Q: What is the target?

A: A type III secretion system chaperone from Sulfidibacter corallicola, or possibly one domain of it.

Q: The target sequence is: MKATEKLNSWLISIGTDVGLALALNQNGICAVKREEGPPLILEADDDDPNLSMISPLVDLSRYSRTERRRLLETSLQMNHVGGLAEIGMLALDEAEDRLLLTWSMPLALLDEPKLAETMDALLRLAQTLKAGYESDFTAEREASAQHPPPEFPPLPGMFA

The starting 71-residue minibinder is: MSNLEFLGVLFRRRIEVDGKEYSRYKFFFYDPDNNSYLIVEYISEEPDPEKIDPDEVLGSGDVIEVAVIRR

Backbone model:
């Protein structure tokens, strides 16, 4: 059995369990999303027997240079051991200037339970990350608009 | 078809076929009539996705229906 045929049988089984029609198309691609989250795109190819999952999170071109730099720095910090690196990595798609959540594993190391668990974890993580990035910018922009000049501290001896 | 909402380009990868460069795009659409989502793969020589006609993408691209978890 081809590796993508086995993967497809697992996706169909997972979909049946949760009431979804999950399957690879003729190009080895399947897409799924939570209602309020970004899509998770699965791709597999018999010529390179790895499964890749990618979720596009944030369009960095919408942000100022300073905001973009902070987003990228935060993403690098989240890739640190003990952060998000346990189930995926944050990456930059330079061509589209977009932050991605990525994951990859050889198909030989997968089974149906691990696939289902990984898909669920990535879907939840992608939703949380996207919401967090968007919330951080909203709060920062509101704080900047409402940030008064620092009050001058009282001179020494004024309270004596 | 023309009532689909274009949500953006999710992915572009440059590819080479027989020494000629193309871009493989993933365009993301929302269908308000069915409350559903599509991803359309489209291959083009055009490097600027803003110059690509969305109706051509929908007419000739490879459509991937996005399964939506609503629970």
């Amino acid at each position: 059995m081809k590796a993508t045929e086995k993967l497809n049988s697992w996706l169909i089984s997972i979909g049946t369990d949760v009431g979804l029609a999950l399957a690879l198309n003729q190009n080895g691609i399947c897409a799924v999303k939570r209602e309020e989250g970004p899509p998770l795109i699965l791709e597999a190819d018999d010529d390179d027997p790895n499964l890749s999952m990618i979720s596009p999170l944030v369009d960095l071109s919408r942000y100022s240079r300073t905001e973009r730099r902070r987003l990228l720095e935060t993403s690098l910090q989240m890739n640190h051991v003990g952060g998000l690196a346990e189930i995926g990595m944050l990456a930059l798609d330079e061509a589209e200037d977009r932050l991605l959540l990525t994951w990859s594993m050889p198909l030989a190391l997968l089974d149906e339970p691990k696939l289902a668990e990984t898909m669920d974890a990535l879907l939840r993580l992608a939703q949380t990350l996207k919401a967090g990035y968007e919330s951080d910018f909203t709060a920062e922009r509101e704080a900047s608009a409402q940030h008064p000049p620092p009050e001058f501290p009282p001179l020494p001896g004024m309270f004596a | 078809m023309s009532n689909l909402e274009f949500l953006g380009v999710l992915f572009r990868r440059r590819i080479e076929v027989d020494g000629k460069e193309y871009s493989r795009y993933k365009f993301f659409f929302y269908d308000p009539d069915n409350n559903s989502y599509l991803i359309v793969e489209y291959i083009s020589e055009e490097p600027d996705p803003e110059k690509i006609d969305p109706d051509e993408v929908l007419g000739s691209g490879d459509v991937i229906e996005v399964a939506v978890i609503r629970r």

Where do they meet?

A: On target strands bearing Ile29, Ala31 to Arg34, Ile41, Glu43 and Arg98, and on nearby loops. All structures and binding outcomes here are model predictions, not assay measurements. Each design is compared with the reference, the best so far.

Q: What about the binder edits Val9Tyr/Arg12Tyr/Lys26Ile? Val9 and Arg12, on strand 1, contact target Glu96, and Lys26, on strand 2, touches target Ile41.

A: The combination is computed to be strongly unfavorable, with no reliable pose. Losing Arg12's salt bridge to Glu96 may contribute, but the edits cannot be separated.

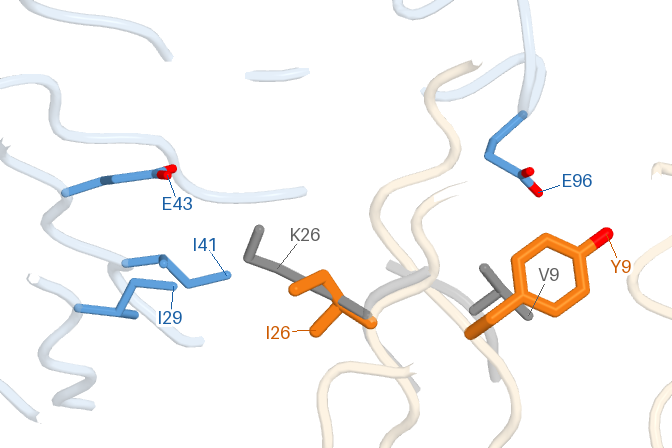
Val9Tyr/Lys26Ile overlaid on the reference pose near target Ile41 and Glu96, with old side chains gray, new ones orange and target residues blue. These views use one predicted model apiece and draw its polar contacts as dashes; the discussion ignores those that don't recur across predictions.

Q: And Val66Ala/Ala67Val? Loop residue Val66 covers target Ala31 to Lys33, while Ala67, on strand 5, pairs backbones with target Ala31 and Lys33.

A: This is computed to be highly unfavorable. The binder's placement becomes uncertain, leaving no contacts to explain why.

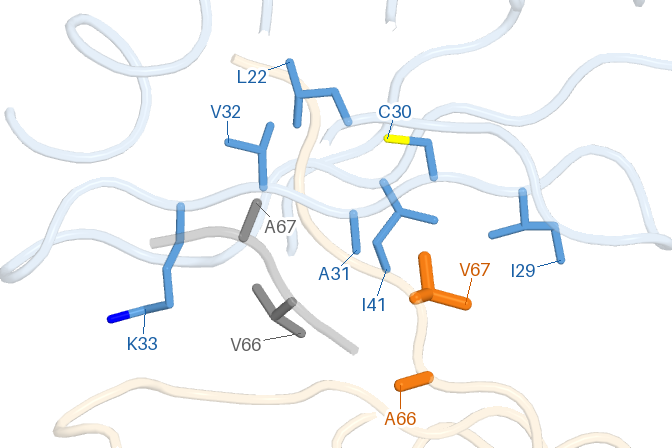
Val66Ala/Ala67Val overlaid on the reference pose beside target Ala31, Val32 and Lys33.

Q: Val9Leu/Lys26Ala/Ile39Val? Val9's backbone bonds to target Arg98, while Lys26 and strand 3's Ile39 both touch target Ile41.

A: These edits are computed to be favorable, and become the reference. Leu9 keeps its predecessor's contacts, Ala26 has no steady partner and Val39 only grazes the target. Binder Leu10 gains target Ile41 and a backbone bond to Arg98, so the smaller side chains may let strand 1 settle closer.

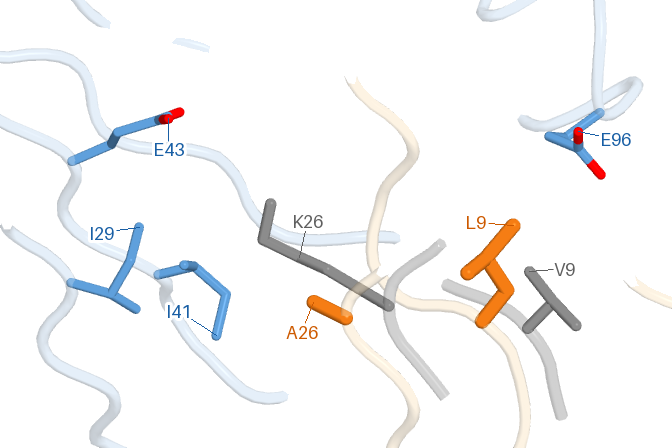
Val9Leu/Lys26Ala near target Ile29, Ile41, Glu43 and Glu96.

Q: Leu10Gly/Glu41Trp? Leu10 rests on target Ile41 and Pro56, and Glu41, on strand 3, hydrogen-bonds to target Asn25 and Asn27.

A: The pair is computed to be very unfavorable. Gly10 keeps only its backbone bond, and Trp41 trades the asparagines for target Ile29 and Ile41. That new packing probably cannot repay the lost leucine and polar bonds.

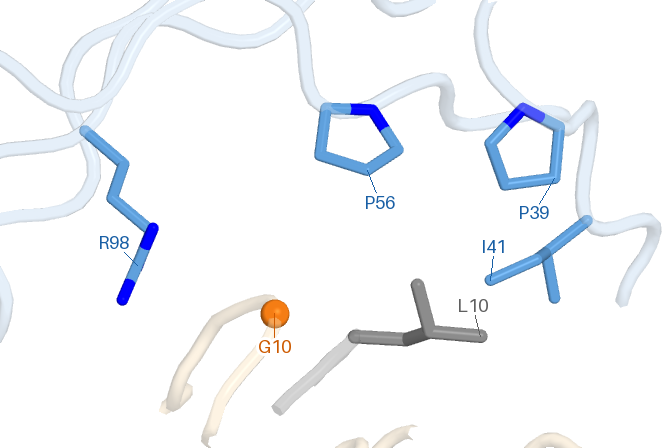
Leu10Gly beside target Pro39, Ile41, Pro56 and Arg98.

Q: Leu9Gln/Arg24Leu/Arg70His? Leu9 touches target Glu96. Strand 2's Arg24 and loop residue Arg70 form salt bridges with target Glu43 and Glu35, respectively.

A: The result is computed to be sharply unfavorable, without a dependable pose. Removing positive charges that face target acids is a plausible cause.

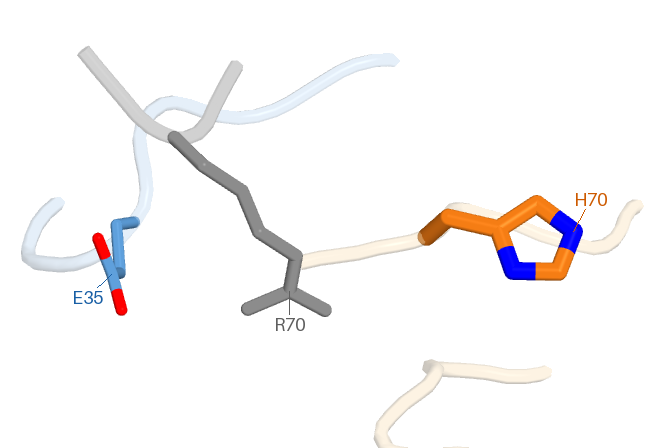
Arg70His overlaid on the reference pose beside target Glu35.

Q: Leu10Glu/Glu41Arg/Val68Ile? Leu10 lies on target Ile41 and Pro56, Glu41 bonds to the target asparagines, and strand 5's Val68 touches target Lys33 and Glu35.

A: This too is computed to be strongly unfavorable, and no clear pose emerges. A charge at position 10 would suit its nonpolar surroundings poorly, though that edit is not isolated.

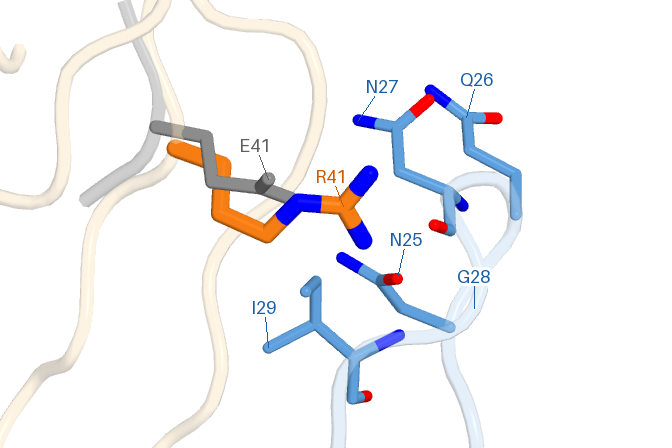
Glu41Arg overlaid on the reference pose near target Asn25, Asn27 and Ile29.

Q: Tyr37Glu/Ile69Trp? Tyr37, on strand 3, leans on target Lys33. Ile69, on strand 5, contacts target Leu20 and Val32 and pairs backbones with Lys33 and Glu35.

A: They are computed to be unfavorable. Glu37 gains a salt bridge to target Lys33, and Trp69 reaches target Ile14, Met119, Asp120 and Leu123. But the Glu35 backbone bond and binder Ala67's packing disappear, suggesting that the large ring displaces strand 5.

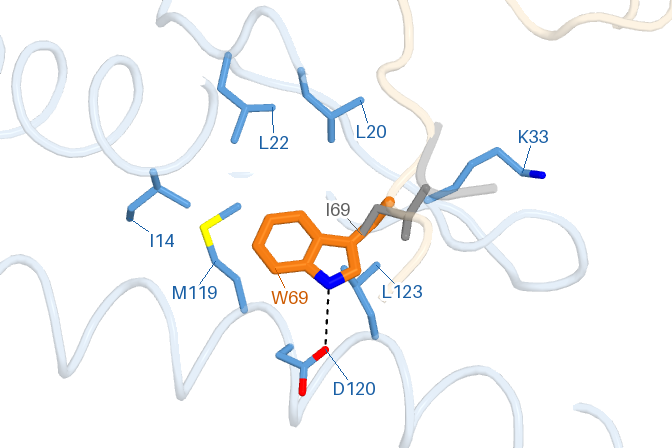
Ile69Trp among target Ile14, Leu20, Met119, Asp120 and Leu123.

Q: Leu9Ala/Val68Met? Leu9 contacts target Glu96 and Arg98, and Val68 target Lys33 and Glu35.

A: The change is computed to be heavily unfavorable. Ala9 hardly reaches its partners, Met68 keeps only Lys33, and binder Leu10 loses target Ile41 and Arg98. Strand 1 appears to loosen.

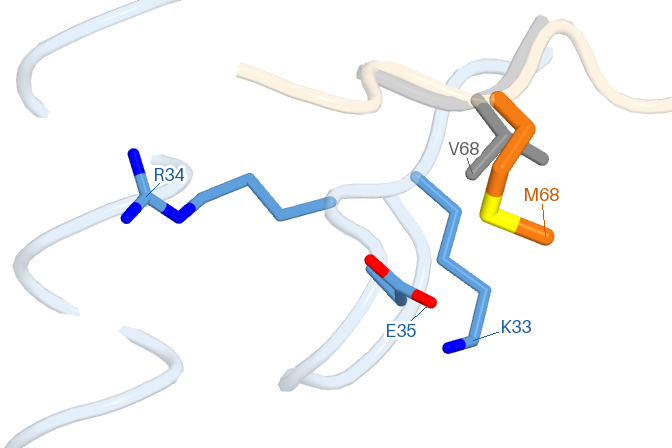
Val68Met beside target Lys33, Arg34 and Glu35.

Q: Leu9Tyr/Ile64Asp/Ala67Met? Leu9 meets target Glu96, strand 4's Ile64 touches target Asn25 and Ile29, and Ala67 sits against target Leu20 and Val32.

A: Together they are computed to be very unfavorable, with the pose unresolved. Aspartate against Ile29 or crowding by methionine could be responsible.

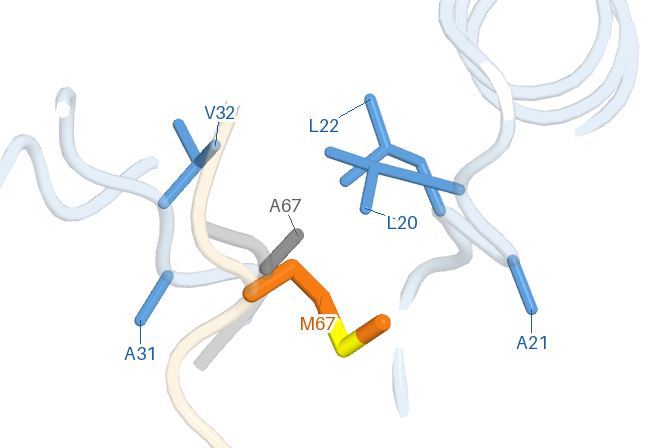
Ala67Met near target Leu20, Leu22 and Val32.

Q: Leu9Asp/Arg24Tyr/Val66Ala? Leu9 touches target Glu96, Arg24 pairs with target Glu43, and Val66 covers target Ala31 to Lys33.

A: This set is computed to be strongly unfavorable. The binder shifts, Asp9 sits near the like-charged Glu96, and Tyr24 swaps the salt bridge for contact with target Asn27. Ala66 keeps its partners, so the charge changes are likelier causes.

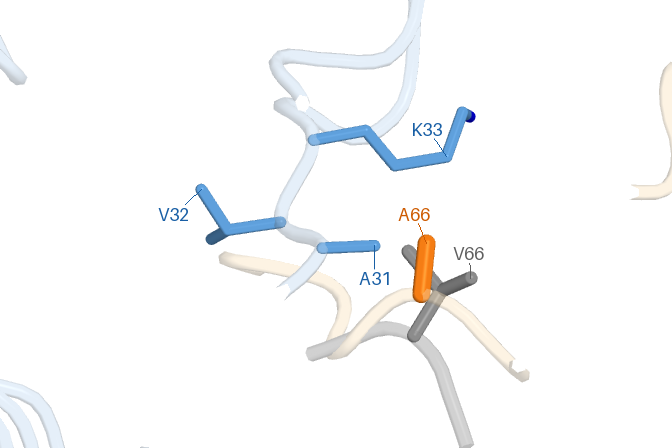
Val66Ala against target Ala31, Val32 and Lys33.

Q: Ala67Val/Ile69Lys? Both original residues contact target Leu20 and Val32.

A: The design is computed to be unfavorable. Backbone pairing survives and Val67 adds target Leu22, while Lys69 loses Val32 and forms a salt bridge with target Asp120. That bridge may not offset placing a charge in a hydrophobic patch.

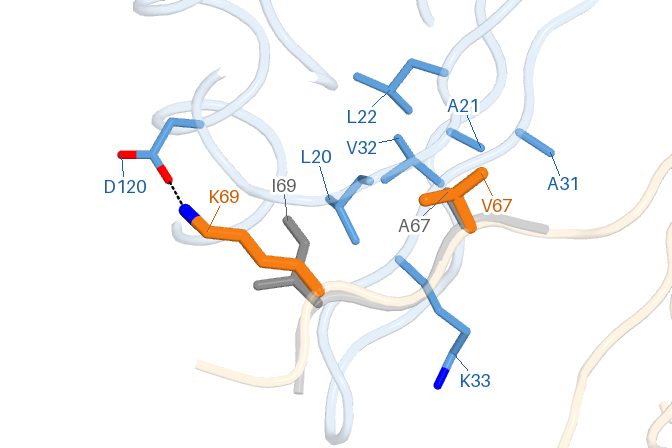
Ala67Val/Ile69Lys near target Leu20, Leu22, Val32 and Asp120.

Q: Val66Ile/Ala67Glu/Ile69Lys? All three original residues touch target Val32.

A: The trio is computed to be severely unfavorable, and has no trustworthy pose. Lys69 allowed one in the previous design, so suspicion falls on the other edits, especially a glutamate facing nonpolar target residues.

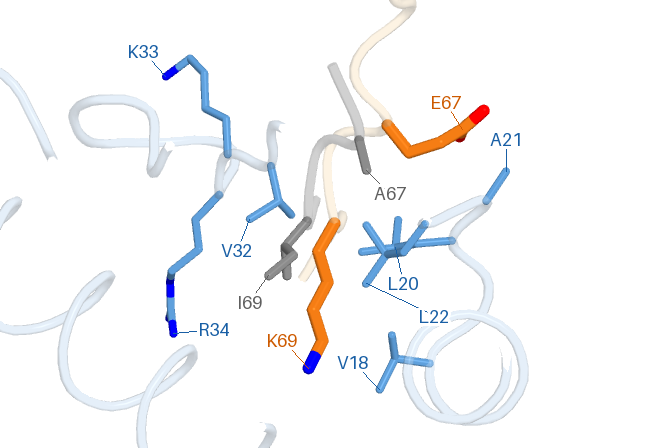
Ala67Glu/Ile69Lys near target Val18, Leu20 and Val32.

Q: Leu9Phe/Arg12Trp? Leu9 contacts target Glu96 and Arg98, while Arg12 now only brushes target Ala95.

A: This is computed to be highly unfavorable. The pose moves, Phe9 scarcely meets Arg98, Trp12 finds no lasting partner, and binder Phe11 loses target Ile29 and Ile54. Bulky rings may fit poorly along this polar edge.

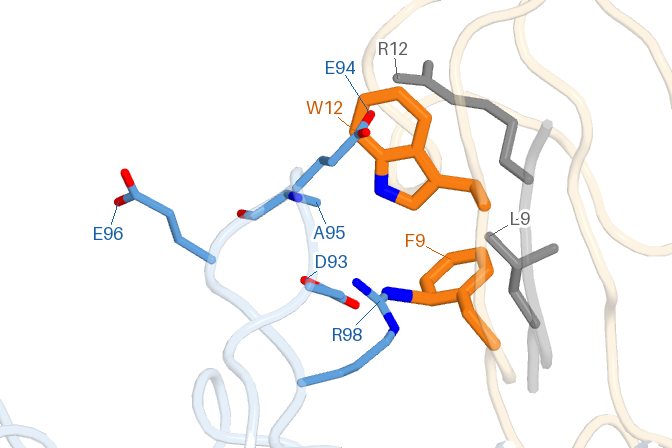
Leu9Phe/Arg12Trp beside target Ala95, Glu96 and Arg98.

Q: Leu10Ala/Arg13Leu/Phe28Met? Leu10 rests on target Ile41 and Pro56, strand 1's Arg13 pairs with target Glu43, and strand 2's Phe28 touches target Lys33 and Pro39.

A: These are computed to be very unfavorable, with no credible placement. Reduced packing and the lost salt bridge may both matter.

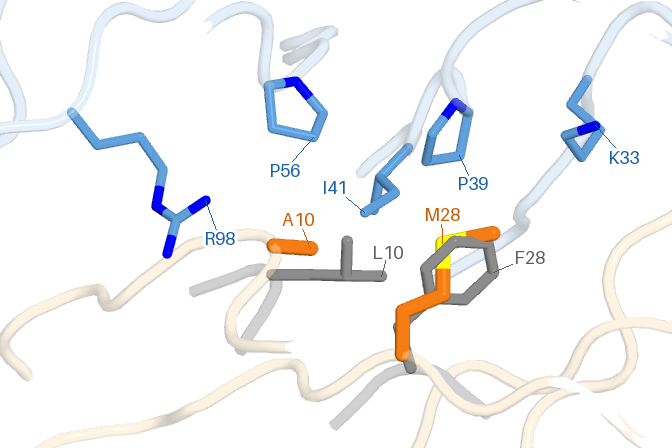
Leu10Ala/Phe28Met near target Lys33, Pro39, Ile41 and Pro56.

Q: Leu9Met/Leu10Phe? The leucines touch target Glu96, Ile41 and Pro56, and both bond to Arg98 through their backbones.

A: The swap is computed to be strongly unfavorable, and the pose is uncertain. Both replacements are hydrophobic, so shape may matter here, though no contacts confirm it.

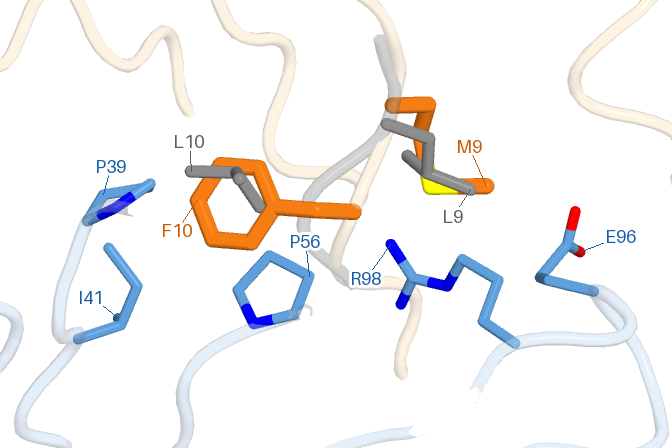
Leu9Met/Leu10Phe overlaid on the reference pose near target Ile41, Pro56, Glu96 and Arg98.

Q: Ala26Tyr/Ile69Leu? Ala26 has no steady partner, and Ile69 touches target Leu20 and Val32.

A: The pair is computed to be strongly favorable, and becomes the reference. Tyr26 lies on target Ile29 and Ile41 and hydrogen-bonds to Glu43. Leu69 exchanges target Val32 for Val18, keeping Leu20 and its backbone bonds. Tyrosine plausibly fills a gap with both nonpolar and polar walls, though neither edit is tested alone.

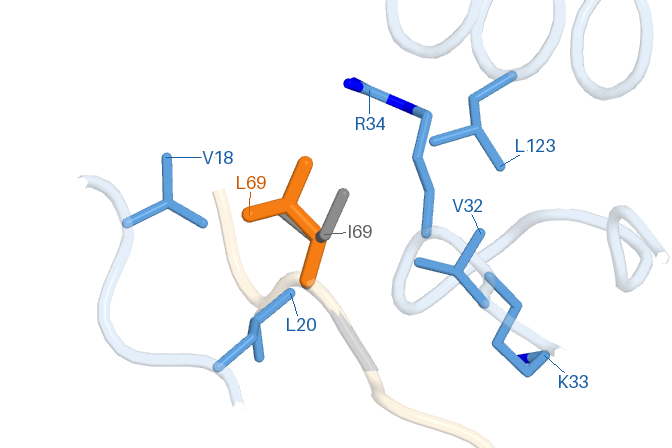
Ile69Leu near target Val18, Leu20, Val32 and Leu123.

Q: Glu16Lys/Glu50Asp/Ala67Pro? Strand 1's Glu16 and loop residue Glu50 have no steady target contact. Ala67 touches target Leu20 and Val32 and pairs backbones with Ala31 and Lys33.

A: The effect is computed to be about neutral, so the reference stays. Lys16 and Asp50 remain unengaged. Pro67, lacking a backbone NH, loses the Ala31 bond, along with Val32 packing, while binder Val68 gains target Glu35. The remaining pairing apparently suffices.

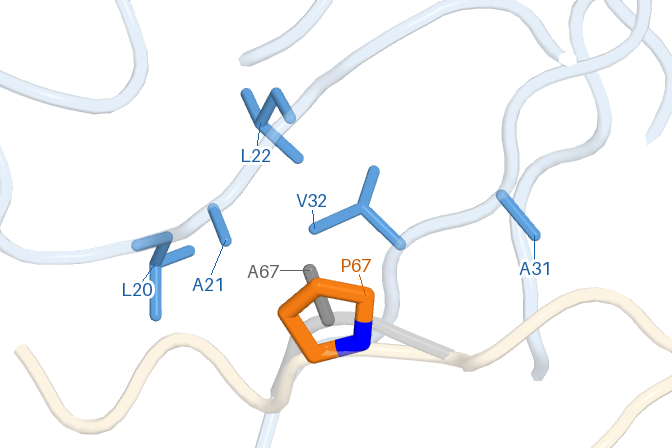
Ala67Pro near target Leu20, Ala31 and Val32.

Q: Which design is best overall?

A: The one carrying Val9Leu/Lys26Tyr/Ile39Val/Ile69Leu relative to the start. Its interface is confidently modelled, and its predicted binding is far better.

Its sequence is: MSNLEFLGLLFRRRIEVDGKEYSRYYFFFYDPDNNSYLVVEYISEEPDPEKIDPDEVLGSGDVIEVAVLRR

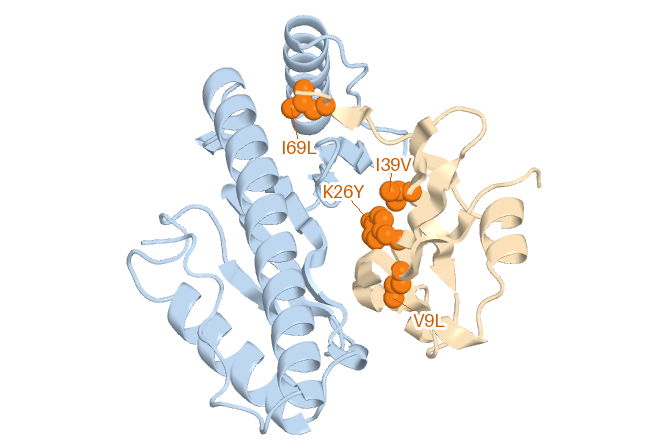
The final complex, with the target pale blue, the binder pale orange and side chains that differ from the start as orange spheres.

Q: What does this target want from a binder?

A: The predictions favor a strand paired with the target's backbone at Lys33 and Glu35, with a compact residue at binder position 67 and leucine at 69 against target Val18 and Leu20. They also favor binder Leu9 by target Arg98, and binder Leu10, Phe11, Tyr26 and Val39 around target Ile41, with the tyrosine reaching Glu43. At the margins, binder Arg13 and Arg70 pair with target Glu43 and Glu35, and binder Glu41 bonds to target Asn27.

Because edits come in groups, the warnings are inferences. The predictions disfavor replacing Leu10, putting rings or an acid at position 9, removing the arginines that face target acids, and placing charge or much bulk at 67 or 69.